User: The target is the bacterial RNA-binding protein Hfq: MAKGQSLQDPFLNTLRKEHIPVAIYLVNGIKLQGQIESFDQFVILLKNTVSQMVYKHAISTVVPTRPFSILPPSE

The starting binder is this nanobody: QVQLQESGGGLVQPGGSLRLSCAASGFTSDYAILSWVRQAPGEGREWVSYISLAVGETYYADSVKGRFTIARDNVKNTLYLLMDSLKSDDTAVYYCARQLPRWSIRHGNATEIVWGQGTQVTVSS

Predicted structure:
């Protein structure tokens, strides 16, 4: 990944592009659920019944709630 | 260090039932994704079912919906796959897996996946 490209995290972009549902854990202990609609270097726009702007520095962890399209290792 | 060990496979007649178990040693996070994956002879691997501990939601492949049930026992730290109405097409090695993908601004992304060794299920008359 080139530094300075759209400044987007490839992990978050994959979650957005594939519509992977996520849980966002805030530093204050609140858990939000939805899909990532968009994001930039400062915020994530989380969509469920409404869209809400979630400031990245308020986020403890973003966790996908289904597997990525990852195949098990071939034996 | 987490290790996974499957058990409960075997030979069963069509229409029969089996319960697979996957015992985990070590820590299991509240936001892990626990999965069952199978591989039939000469074929690629197929996601059978998973449960997201973060939200408590489950998924089943269309081929097993209504016949298989995924369940977890938090006290025993064990993942189950209850298989009913088994068909010859269900013959495969079944693997359990634990995934812990996450992102944070301080640490970026982290992805961790642990696989069990597999248990053979054979459905044959």

Where does it sit on the target?

Reply: It covers Hfq's helical Phe11, a strand surface including Tyr25 and Thr61 to Pro64, and the following loop. From the binder's CDR3, Trp103 nestles against target Phe11, Leu12 and Ile59, hydrogen-bonds to Asp9 and pairs backbones with Val62. Binder Tyr31 rests on target Tyr25 and Val63, while binder Ile33, Trp47, Tyr50 and Ser52 gather around the target loop at Thr65 to Pro67.

Numbering is sequential along each chain, without an antibody scheme. All structures and outcomes here are computed, and none is backed by experiment.

User: What does changing binder isoleucine 33 to asparagine do?

Reply: Predicted binding is weaker, so the starting design remains the current lead. Ile33, in CDR1, lies against target Thr65, Arg66 and Pro67, whereas the variant cannot be placed reliably. A polar amide may be a poor partner for the proline ring and neighboring carbon atoms.

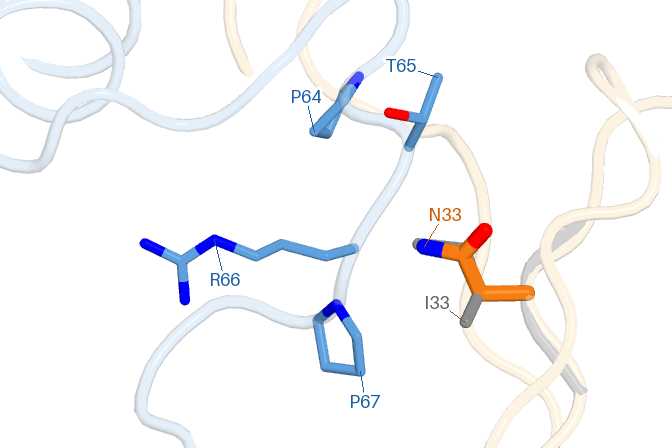
Isoleucine 33 to asparagine, laid onto the earlier pose, with the old side chain gray, the new one orange and target Pro64 to Pro67 blue. Each close-up shows one of several predicted models, with close polar atoms joined by dashes; the text goes by what most predictions agree on, which may be fewer bonds.

User: What about threonine 111 to asparagine?

Reply: The modelled interface improves, and this variant becomes the current lead. In CDR3, Thr111 only grazes target Phe11, and Asn111 also brushes Phe68 and Ile70. Such faint contacts do not clearly explain the gain.

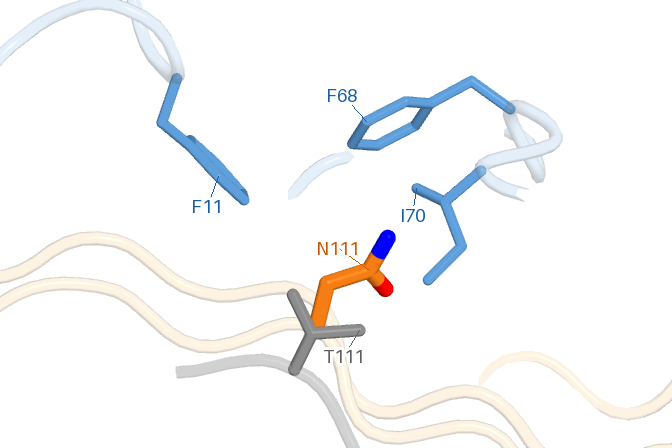
Threonine 111 to asparagine, beside target Phe11, Phe68 and Ile70.

User: And next door, alanine 110 to valine?

Reply: Predicted affinity decreases, so Ala110 stays. Either side chain merely skims target Phe11, and binder Tyr31 regains contact with target Tyr25. The contacts offer no explanation, though a branched residue might constrain the shape of CDR3 in this setting.

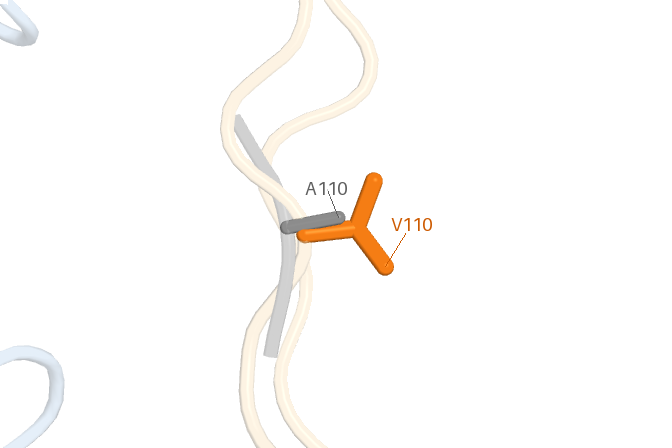
Alanine 110 to valine, with no target residue near enough to draw.

User: How does isoleucine 33 to leucine fare?

Reply: Predicted binding is about the same, and the current lead keeps isoleucine. Leucine meets the same target residues, Thr65, Arg66 and Pro67, although binder Gln99 loses touch with that proline. Together with the asparagine result, this suggests that a sizeable hydrophobic side chain matters more here than its exact branching.

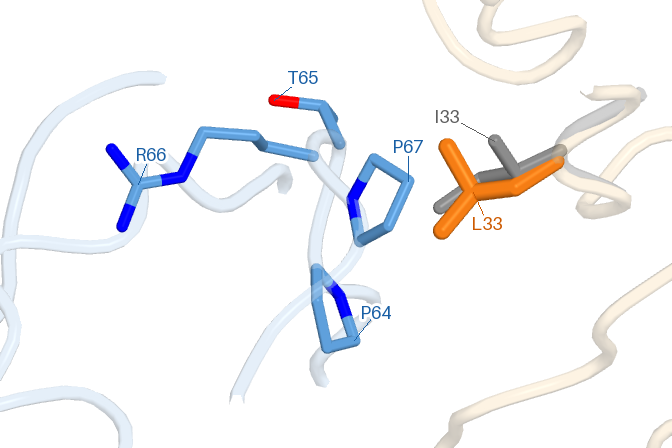
Isoleucine 33 to leucine, with target Pro64 to Pro67.

User: What happens with serine 52 to arginine?

Reply: The modelled interface deteriorates sharply, and the substitution is dropped. Ser52, in CDR2, sits against target Thr65, but with arginine no dependable pose emerges. A long, positively charged side chain probably fits badly in this close space, particularly near target Arg66.

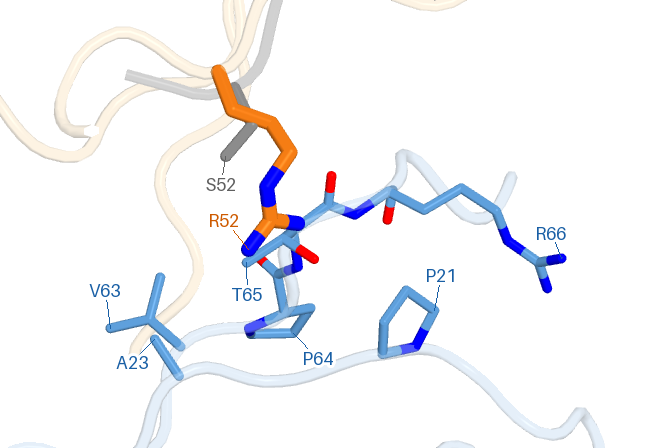
Serine 52 to arginine, laid onto the earlier pose, with target Pro21, Ala23 and Val63 to Arg66.

User: Suppose serine 52 to threonine, proline 101 to valine and asparagine 109 to tyrosine come together?

Reply: Predicted binding is weaker, leaving the current lead in place. Thr52 keeps the contact with target Thr65 and adds a hydrogen bond to its backbone. In CDR3, Val101 adds target Phe11 to proline's contact with Pro64, and Tyr109 reaches beyond target Phe11 to Ile70. Binder Tyr31 and Ala54 also gain contacts, while binder Gln99 leaves target Pro67. Added contacts evidently need not help, and no single substitution can be blamed.

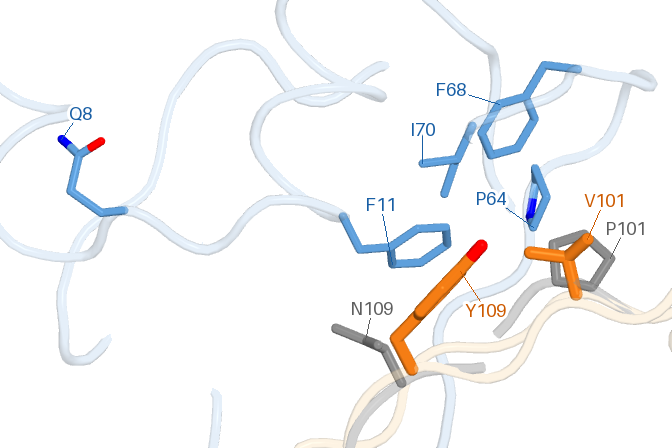
Proline 101 to valine and asparagine 109 to tyrosine, near target Phe11, Pro64, Phe68 and Ile70.

User: And isoleucine 33 to threonine, glutamine 99 to valine and proline 101 to leucine?

Reply: This combination decreases predicted affinity and is set aside. Thr33 holds target Pro67 but gives up Thr65 and Arg66. In CDR3, Val99 touches target Pro67 as glutamine does, Leu101 spreads from target Pro64 to Phe11 and Phe68, and Trp103 loses target Ile59. Thinner packing at binder position 33 is a plausible cause, though it is not isolated.

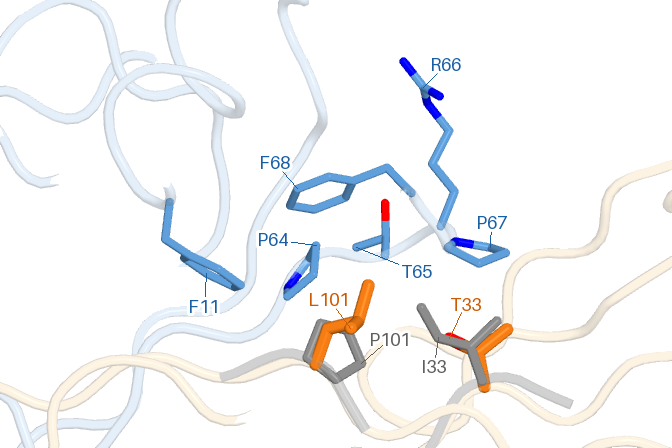
Proline 101 to leucine and isoleucine 33 to threonine, with target Phe11 and Pro64 to Phe68.

User: What does arginine 102 to tyrosine do?

Reply: Predicted binding is stronger, making this the current lead. Both CDR3 side chains lie against target Thr61, so the contact changes are elsewhere: binder Tyr31 gains target Tyr25 and Thr61, and binder Asn111 settles against target Phe68, although binder Trp103 loses target Ile59. A neutral ring may seat on this strand better than a flexible, charged chain.

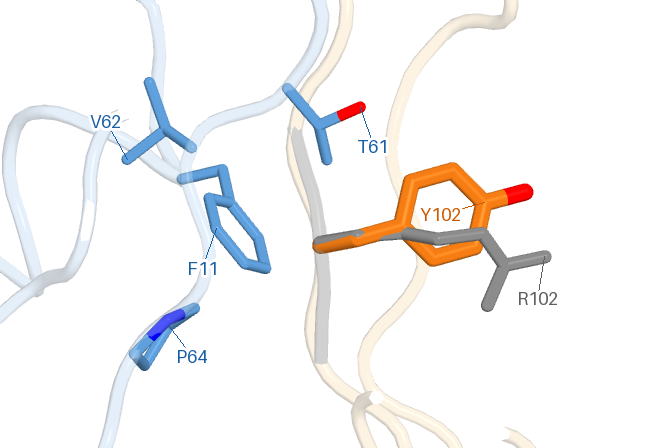
Arginine 102 to tyrosine, with target Phe11, Thr61, Val62 and Pro64.

User: With Tyr102 present, what comes of alanine 110 to valine?

Reply: There is a large decrease in predicted affinity, and alanine is retained. Both residues again hardly reach target Phe11. However, binder Ser104 loses its hydrogen bond to the backbone of target Ser60, and binder Asn111 parts from target Phe68, while binder Ile105 gains target Lys56. The harm seems indirect, passing through the arrangement of CDR3.

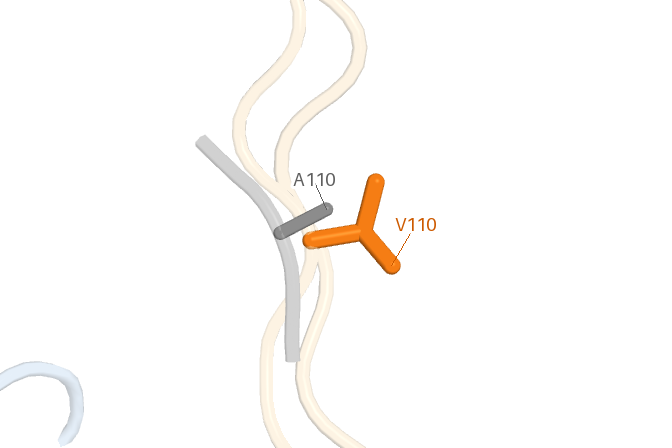
Alanine 110 to valine, without any target residue close enough to show.

User: How about tyrosine 31 to isoleucine, proline 101 to valine and tryptophan 103 to tyrosine?

Reply: Predicted binding is far weaker, so none is carried forward. Tyr103 preserves the backbone pairing with target Val62 and picks up Gln8, but loses tryptophan's hydrogen bond to Asp9 and contact with Lys56. Binder Ile31 keeps target Tyr25 and Val63 without reaching Thr61, and binder positions 101 and 111 both release target Phe68. Losing the broad tryptophan ring is a reasonable suspect, but the other substitutions could contribute.

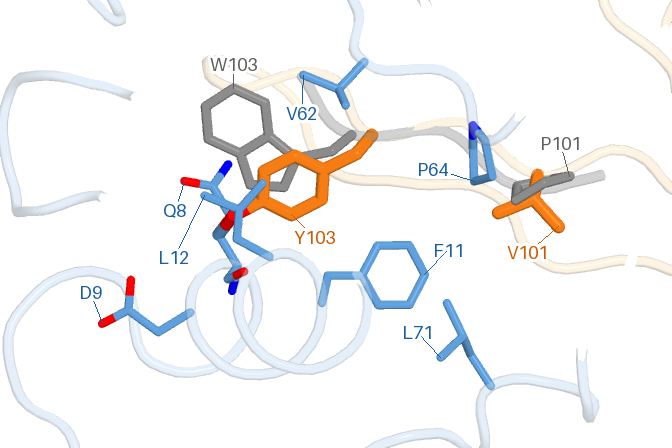
Tryptophan 103 to tyrosine and proline 101 to valine, near target Asp9, Phe11, Leu12, Val62 and Pro64.

User: How about tyrosine 31 to leucine, proline 101 to valine and alanine 110 to valine?

Reply: Predicted affinity increases, and all three enter the current lead. The binder shifts on Hfq. Its Leu31 keeps target Tyr25 and Val63 but not Thr61, Val101 keeps target Phe68 but not Pro64, and Val110 has no lasting target contact. Binder Trp103 trades target Asp9, Leu12 and Lys56 for packing and a hydrogen bond to the backbone at Ser6, while binder Tyr102 gains target Val63.

Val110 is unfavorable alone in both earlier settings, so its effect appears to depend on its neighbors and the pose. The credit belongs to the combination.

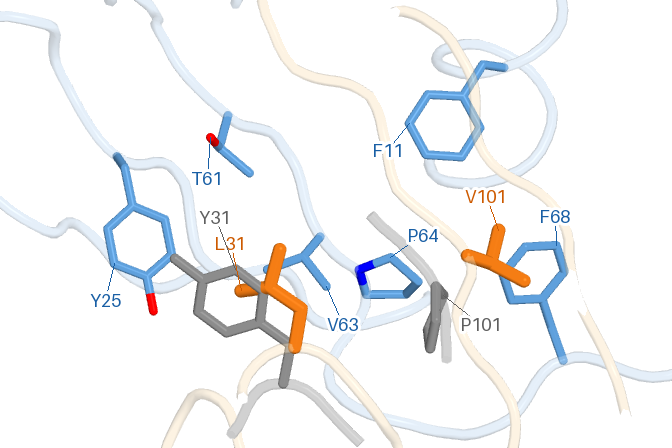
Tyrosine 31 to leucine and proline 101 to valine, near target Tyr25, Val63, Pro64 and Phe68.

User: What follows from tyrosine 50 to lysine, arginine 106 to asparagine and asparagine 109 to methionine?

Reply: The modelled interface deteriorates greatly, and the current lead stands. In CDR2, Lys50 retains target Pro67 but loses tyrosine's contact with Arg66, and the binder's framework Trp47 comes off that proline. In CDR3, Asn106 brushes target Gly4 where arginine has no steady partner, and Met109 meets target Phe11 more fully. Replacing an aromatic ring with a positive charge near target Arg66 may be the main cost, though this variant cannot establish that.

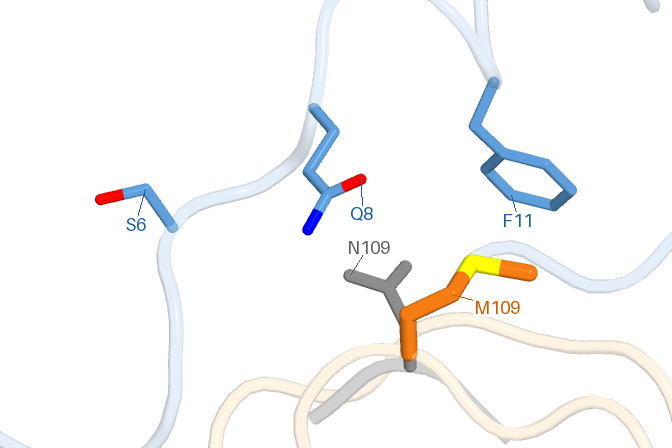
Asparagine 109 to methionine, with target Ser6, Gln8 and Phe11.

User: And valine 101 to tyrosine?

Reply: Predicted affinity is essentially unchanged, so valine stays. The pose moves, with Tyr101 meeting target Phe11, Pro64 and Pro67 instead of Phe68. Binder Ala54, Val55 and Glu57 gain target Val63, Val22 and Pro21 respectively, while binder Ile33, Trp47 and Tyr50 all lose target Pro67. The gains and losses may cancel.

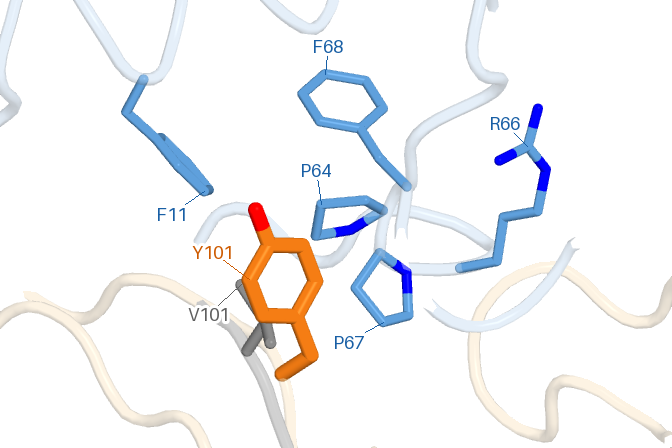
Valine 101 to tyrosine, among target Phe11, Pro64 and Arg66 to Phe68.

User: What about changing leucine 31 back to tyrosine?

Reply: The modelled interface holds about level, and the current lead keeps leucine. Tyrosine covers target Tyr25 and Val63 just as leucine does, and adds Thr61. Either seems adequate for this patch, suggesting that Leu31 is not what drives the gain in the earlier combination.

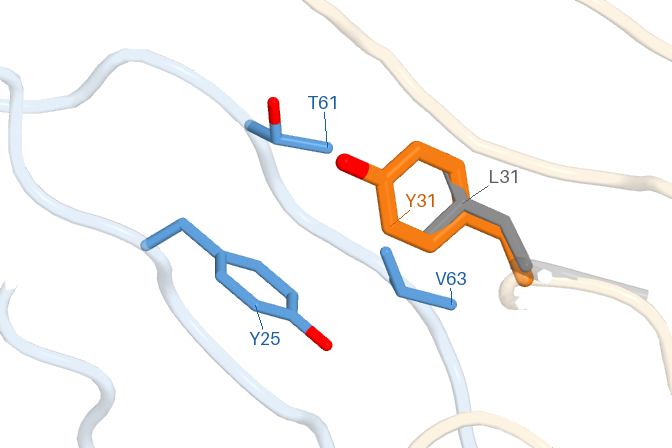
Leucine 31 to tyrosine, beside target Tyr25, Thr61 and Val63.

User: How does valine 101 to leucine compare?

Reply: It gives weaker predicted binding and is not kept. Leucine maintains valine's contact with target Phe68 and adds Phe11 and Pro64, so the contacts do not explain the decline. Nor does size alone, since the larger tyrosine is tolerated with a change of pose.

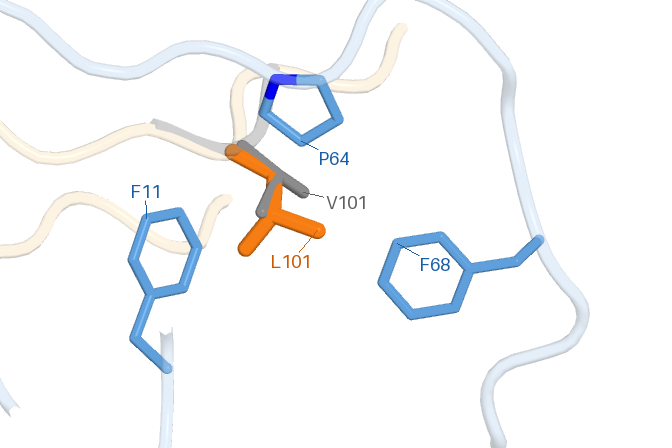
Valine 101 to leucine, with target Phe11, Pro64 and Phe68.

User: What about isoleucine 105 to leucine?

Reply: Predicted binding stays much the same, and Ile105 remains. Both CDR3 residues rest against target Ser60 and form a backbone-to-backbone hydrogen bond with it. That bond needs no particular side chain, which may explain the tolerance.

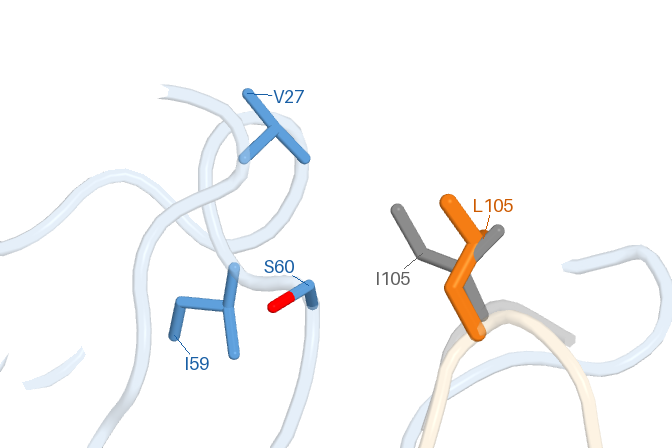
Isoleucine 105 to leucine, near target Val27, Ile59 and Ser60.

User: Which design is best overall?

Reply: The current lead, whose predicted binding is far stronger than the starting design's. It carries tyrosine 31 to leucine, proline 101 to valine, arginine 102 to tyrosine, alanine 110 to valine and threonine 111 to asparagine.

Its sequence is: QVQLQESGGGLVQPGGSLRLSCAASGFTSDLAILSWVRQAPGEGREWVSYISLAVGETYYADSVKGRFTIARDNVKNTLYLLMDSLKSDDTAVYYCARQLVYWSIRHGNVNEIVWGQGTQVTVSS

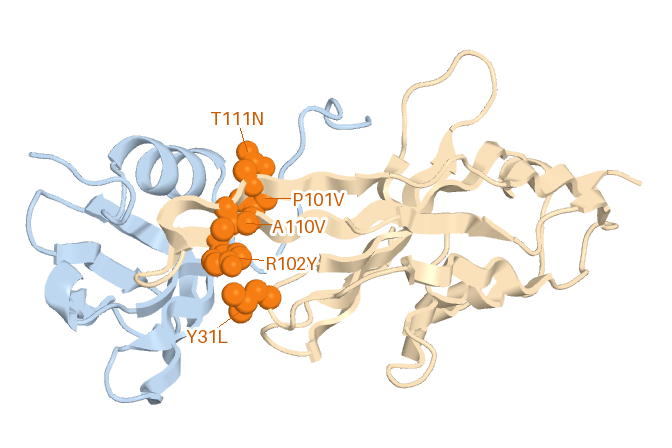
The whole final complex, with Hfq pale blue, the binder pale orange and side chains that differ from the start as orange spheres.

User: So what does this target want from a binder?

Reply: The predictions favor a CDR3 that pairs backbones with Hfq's strand, binder Trp103 with target Val62 and binder Ile105 with target Ser60, while the tryptophan also contacts target Gln5 to Leu7, Phe11 and Ile59. Nearby on the binder, they prefer tyrosine to arginine at 102 and asparagine to threonine at 111. They accept valine or tyrosine at 101, and isoleucine or leucine at 105.

Around target Thr65 to Pro67, they favor isoleucine or leucine at binder position 33, with aromatic Trp47 and Tyr50 and a small Ser52 retained. Target Tyr25 and Val63 take either leucine or tyrosine at binder position 31.

They disfavor Asn33, Arg52 and Leu101 in the binder, as well as Val110 introduced alone. Replacing Tyr50 or Trp103 looks risky, though that evidence comes only from combinations, and extra contacts alone are no assurance of stronger predicted binding.